# Mutational analysis of a minibinder against a DUF5004 domain-containing protein

An arginine on a target loop, contacted by both backbone and side chains of the binder, is the most distinctive residue of this site. The target is a DUF5004 domain-containing protein from Paenimyroides, possibly one domain of it, and the binder is a 68-residue minibinder. All structures and binding effects described here are computed, not measured.

Target sequence: MKKLITLIFLTLICNAVNAQEINMVGQWKVKEIISPKAVENDNIRNMMNGLSESTFHLEQDNSIKITSLNPTEGFRYFTMMANDAIWNFKDNKLTLADKKSKRLIMKVSVSIKDGKTIFTFDETNLVVEVAKTE

Starting binder: SHESAGEFFFRVMNEAKKISPKTAKEVMKIIEKFVKEHGVSNIASLPDEDYEKFKKLVEEFIEKAKKQ

The predicted pose of the binder on its target:
Amino acid sequence: MKKLITLIFLTLICNAVNAQEINMVGQWKVKEIISPKAVENDNIRNMMNGLSESTFHLEQDNSIKITSLNPTEGFRYFTMMANDAIWNFKDNKLTLADKKSKRLIMKVSVSIKDGKTIFTFDETNLVVEVAKTE
Amino acid sequence: SHESAGEFFFRVMNEAKKISPKTAKEVMKIIEKFVKEHGVSNIASLPDEDYEKFKKLVEEFIEKAKKQ
């Protein structure tokens, strides 16, 4: 009994010390666009205006929807492929692939910096702070 | 390395817009035609052969537009 209880405690301690994978299921609101801060391309700036008011809805069935309170034309282009995408999360990388073709659409690196969750979009070098909403 | 559908889309839209807003609109018309013809909602959903044909068509259109 003592050896079994000791092993259970060590197992629990090890699990508590190990970094837990982020539970990605839920709604992730964009709080701030960290980078880029100044954009001369009007189309990219237009997209970013929509993204700054957006929420990423990651569902248990691996479907995704990206919504915005300000759905600019550039934002609609940014999200056009996401409507038919499935998400997967592994090794701090969120990937979006097309449901039918399985073709890779987008890769997002997820990190925690100073207690804030950061999405880094590999394809566009866009970096945003997000927060899981209640 | 291998270009994703998102990377391709952003690259060609940026290239087309640099030429003119009209060129970017024409690229969107090509996209709309392909998705309609194949009964899909976006270019990422195209079968592999049709996706490759689509990419080649858009790149050729942009190259032709650069020469004008």

The arginine, target R103, hydrogen-bonds to the backbone of binder A44 and L46, forms a salt bridge with binder D48 and lies against binder A5 and Y51. Binder residues 4 to 6 hydrogen-bond to the target backbone at L104 and I105, while binder F9 and F10 cover target Y77, F78, M80 and M81. The starting binder is the first running best, and all mutations are in the binder.

## 1. S45G

The binder with S45→G is predicted to underperform the running best. This loop serine hydrogen-bonds to target D98, which glycine only grazes, and neighbouring binder A44 loses its packing against target M81 and D98. The missing hydroxyl and a more flexible backbone probably loosen the loop.

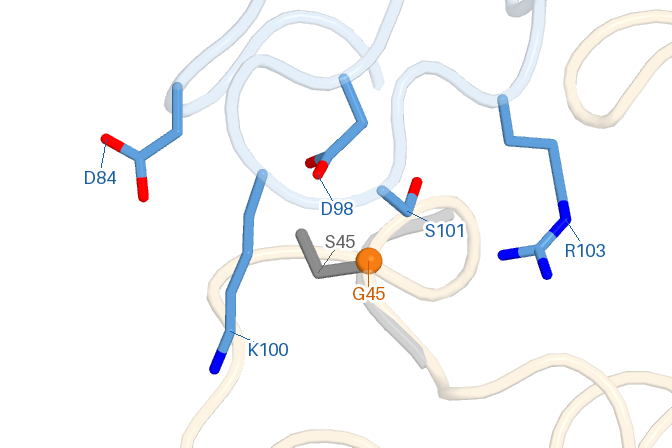
S45→G near target D98, S101 and R103, with the old side chain gray, the new residue orange and target residues blue. Dashes in these pictures mark polar contacts in a single prediction; the description keeps to bonds found in a majority of the models.

## 2. A44F + Y51N

Adding A44→F + Y51→N to the binder should make binding weaker. Phenylalanine keeps the loop alanine's contacts, and asparagine in helix 3 still meets target R103, but binder F9 and N42 both lose target M81. The pair may shift the binder's seating, although neither mutation can be blamed alone.

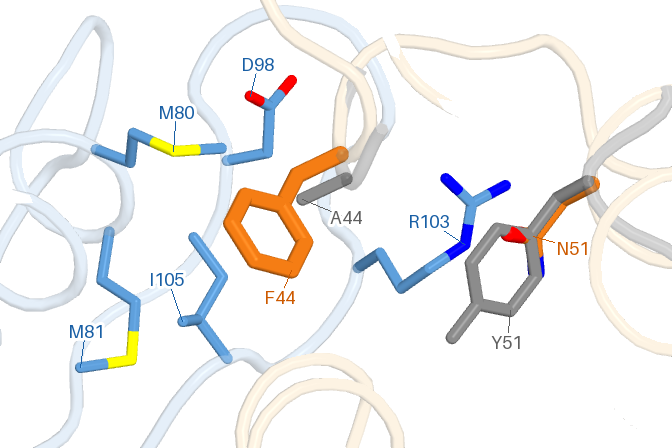
A44→F + Y51→N with target M80, M81, D98, R103 and I105.

## 3. M28W + N42W

M28→W + N42→W, applied to this binder, yields a looser binder in the prediction. The helix 2 tryptophan reaches target M80 as well as Y77, and the loop tryptophan trades a hydrogen bond to target D84 for contact with M80. Binder F9 and F10 lose target M80 and F78 respectively, suggesting that the large rings disturb existing packing.

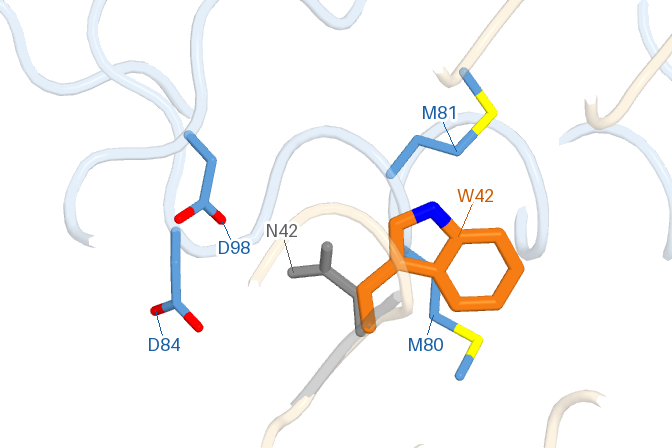
N42→W with target M80, M81, D84 and D98.

## 4. L46Q

For L46→Q, the predicted outcome is a far looser binder than the running best. The loop backbone still hydrogen-bonds to target R103, so the residue's own contacts do not explain the drop. Elsewhere, binder K17 and N42 lose hydrogen bonds to target N43 and D84. Leucine may help hold the binder in shape.

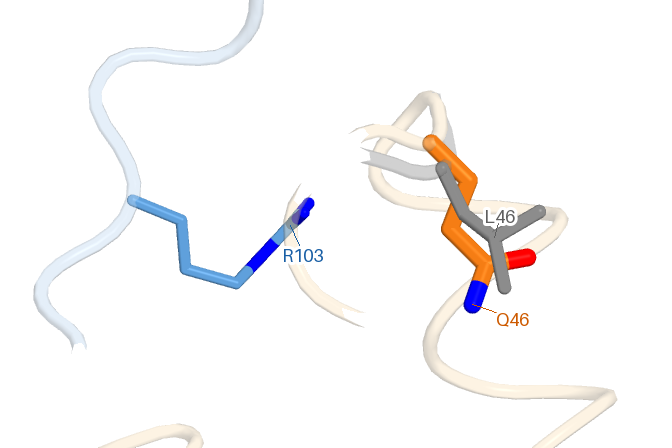
L46→Q beside target R103.

## 5. S41K + S45A

Versus the running best, S41→K + S45→A is expected to bind worse. In the binder loop, lysine turns a hydrogen bond with target D84 into a salt bridge, while alanine gives up the hydrogen bond to target D98. That loss echoes design 1, although the lysine's own effect is not isolated.

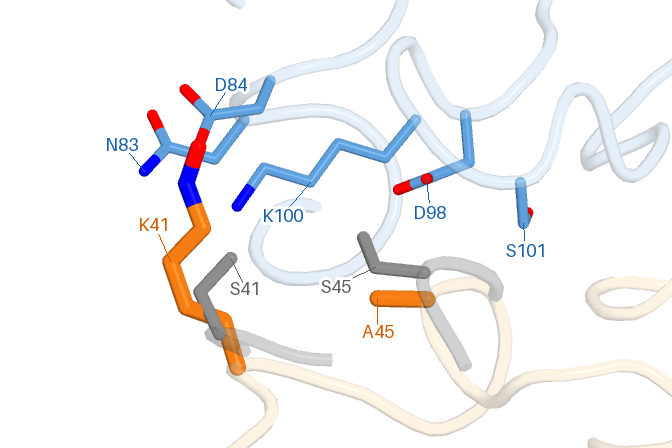
S41→K + S45→A with target N83, D84, D98, K100 and S101.

## 6. F9W + N42V

The binder with F9→W + N42→V is modelled as underperforming the running best. In helix 1, phenylalanine spans target Y77, M80 and M81, whereas tryptophan retains only M81. Valine cannot replace the asparagine's hydrogen bond to target D84 and makes only glancing contact, so both mutations may contribute.

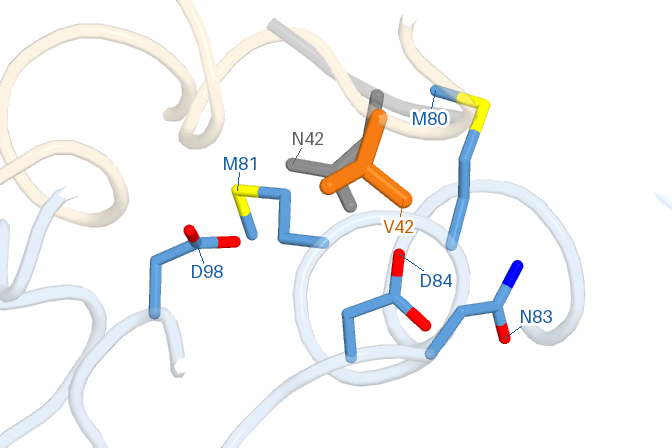
N42→V with target M80, M81, N83, D84 and D98.

## 7. Y51F

Adding Y51→F should leave binding about the same. Phenylalanine rests against target R103 as tyrosine does, which suggests that the ring, a good partner for arginine's flat cationic group, matters more than the hydroxyl. The mutation is not carried forward.

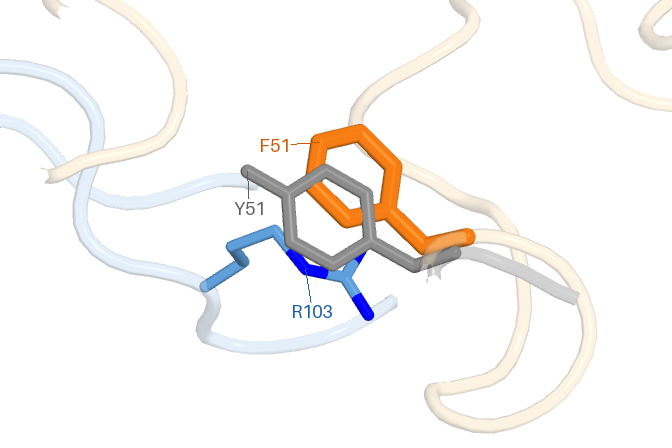
Y51→F beside target R103.

## 8. N42I

N42→I, applied to this binder, is computed to yield a looser binder. Isoleucine preserves contact with target M81 but loses the hydrogen bond to target D84, and binder A44 also slips off M81. A polar side chain appears better suited to this acidic edge of the hydrophobic patch.

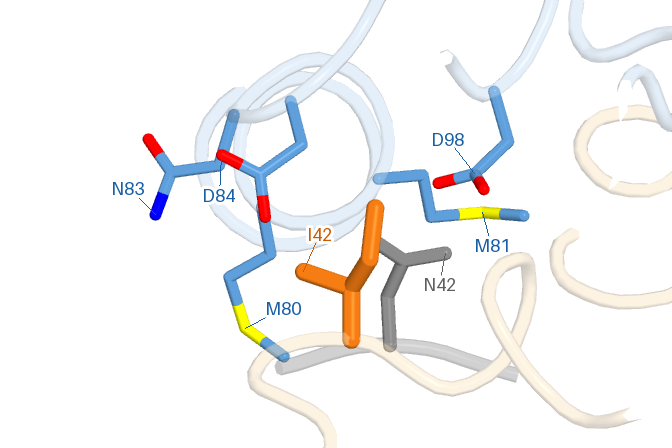
N42→I with target M80, M81, N83, D84 and D98.

## 9. K17R + Y51G

For K17→R + Y51→G, the prediction is much looser binding than the running best. Beforehand, the helix 1 lysine hydrogen-bonds to target N43 and the tyrosine meets target R103. The mutant cannot be placed reliably on the target, so its contacts are unknown. Losing the ring is a plausible but unisolated cause.

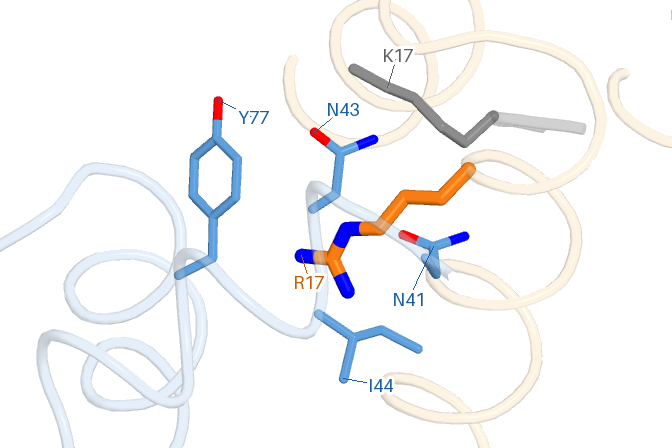
K17→R with target N41, N43, I44 and Y77.

## 10. A44L

Versus the running best, A44→L is predicted to bind far worse. Leucine keeps alanine's packing against target M81, D98 and I105, yet binder F10 loses target F78, and hydrogen bonds to target N43 and D84 disappear. Leucine may fit poorly here, though size alone is an incomplete explanation, since design 2 suffers less with phenylalanine.

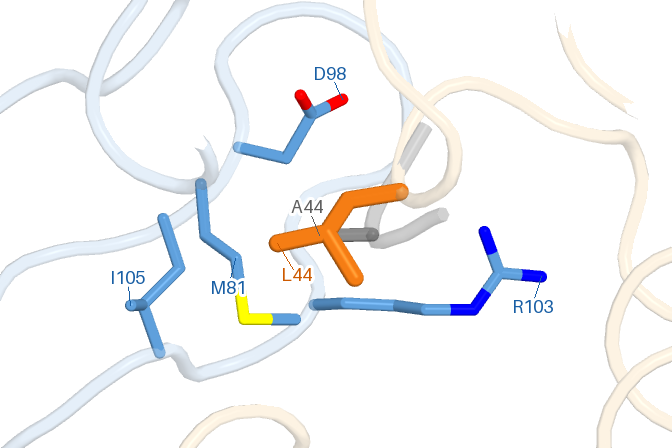
A44→L with target M81, D98, R103 and I105.

## 11. N42F + S45L

The binder with N42→F + S45→L is expected to underperform the running best by a wide margin. No dependable model of the complex emerges. Neither hydrophobic side chain can supply the original hydrogen bonds to target D84 and D98, which probably compounds the losses seen in designs 1 and 8.

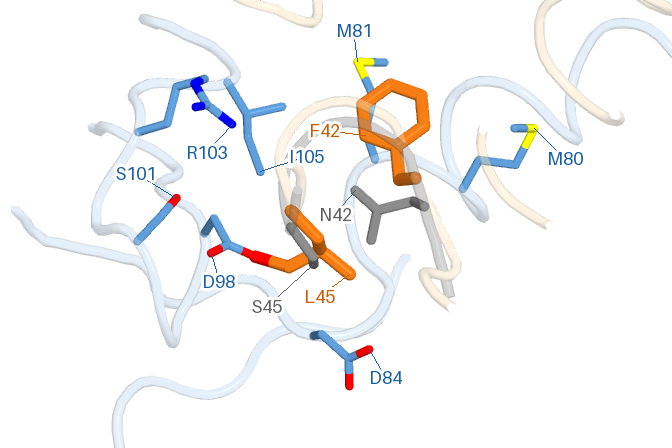
N42→F + S45→L with target residues including M81, D84, D98 and R103.

## 12. Y51E

Adding Y51→E should make binding much weaker, and the bound arrangement becomes uncertain. Glutamate could in principle pair with target R103, but charge apparently cannot substitute for the ring that lies against it. Repulsion from nearby binder D48 is another possibility.

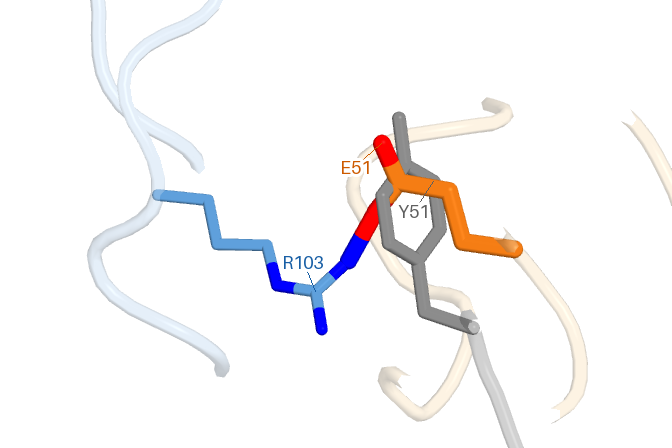
Y51→E beside target R103.

## 13. S4V + A5R

S4→V + A5→R, applied to this binder, yields a far looser binder in the computation, with no trustworthy placement. Just before helix 1, valine removes a serine that hydrogen-bonds to target I105 and E123. Arginine puts bulk and positive charge where alanine touches target R103. Either could disrupt the backbone pairing with target L104 and I105.

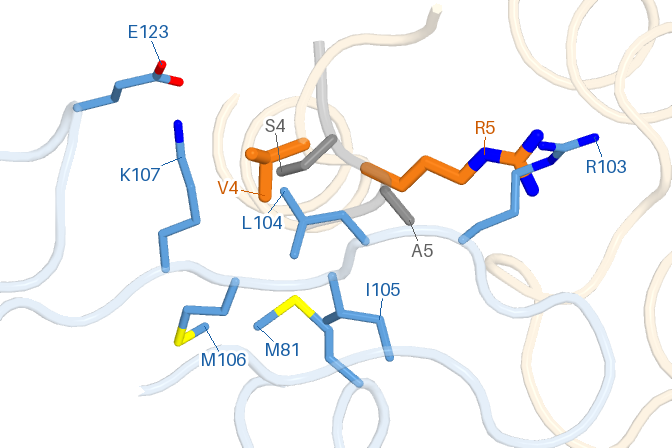
S4→V + A5→R with target residues including R103, L104, I105 and E123.

## 14. A44E + Y51A

For A44→E + Y51→A, the computed outcome is much looser binding than the running best, and the new contacts cannot be assigned. Glutamate introduces an acid where alanine sits against target D98, while the second mutation strips the ring from beside target R103. Both are plausible liabilities.

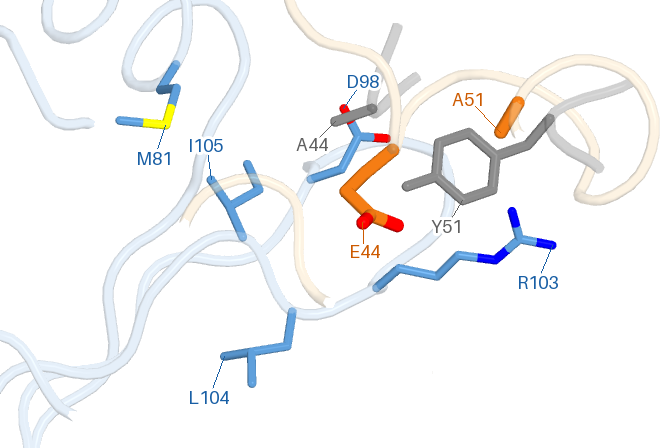
A44→E + Y51→A with target M81, D98, R103, L104 and I105.

## 15. K18D + I43S

Versus the running best, still the starting binder, K18→D + I43→S is predicted to bind better. In helix 1, lysine has no stable target contact, and aspartate only brushes target N41. In the loop, isoleucine skims target M81 and R103, and serine only R103. These faint contacts do not explain the gain or show which mutation supplies it. Both are carried forward.

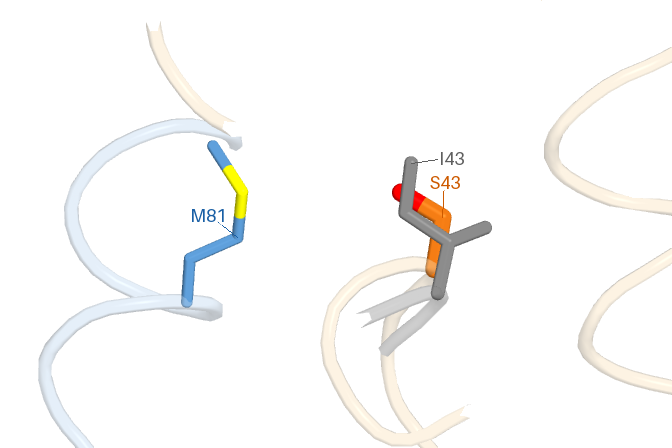
I43→S beside target M81.

## 16. N14I

The binder with N14→I is predicted to outbind the running best. In that background, the helix 1 asparagine makes only marginal contact with target N41, N43 and I44. Isoleucine settles against target N43 and I44, probably extending the hydrophobic face formed by binder F9 and F10. The mutation is kept.

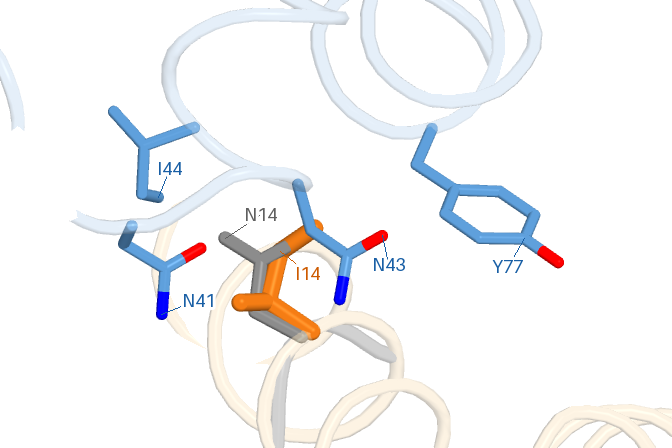
N14→I with target N41, N43, I44 and Y77, the old binder being laid onto the new pose.

## Final design and preferences of the target

The best design carries N14→I + K18→D + I43→S and is predicted to bind far better than the starting binder.

Final binder: SHESAGEFFFRVMIEAKDISPKTAKEVMKIIEKFVKEHGVSNSASLPDEDYEKFKKLVEEFIEKAKKQ

In its confidently modelled interface, binder D18 hydrogen-bonds to target N41 and N43, binder K17 forms a salt bridge with target E73, and binder F10 reaches target I44, M47, Y77 and F78.

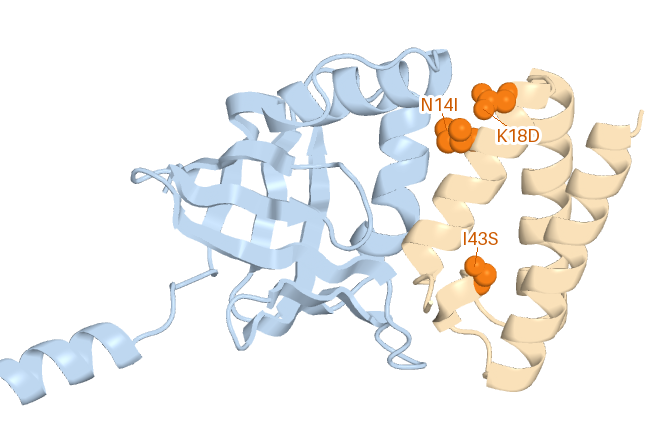
The final complex, with the target pale blue, the binder pale orange and side chains that differ from the start as orange spheres.

The predictions favor a binder whose first helix presents hydrophobic F9, F10, M13 and I14 to the target's helices, with charged K17 and D18 at the edge. They also favor retaining small residues at binder positions 4 to 6, where the backbones pair. Around target R103 and D98, the preferred binder has alanine at 44, serine at 45, leucine at 46 and an aromatic ring at 51, alongside the untested D48 salt bridge.

The predictions disfavor enlarging binder A44, replacing L46 with glutamine, and removing the S45 hydroxyl or the ring at 51. Every design with a hydrophobic replacement for binder N42 also fares worse, although that asparagine is not among the final design's main contacts.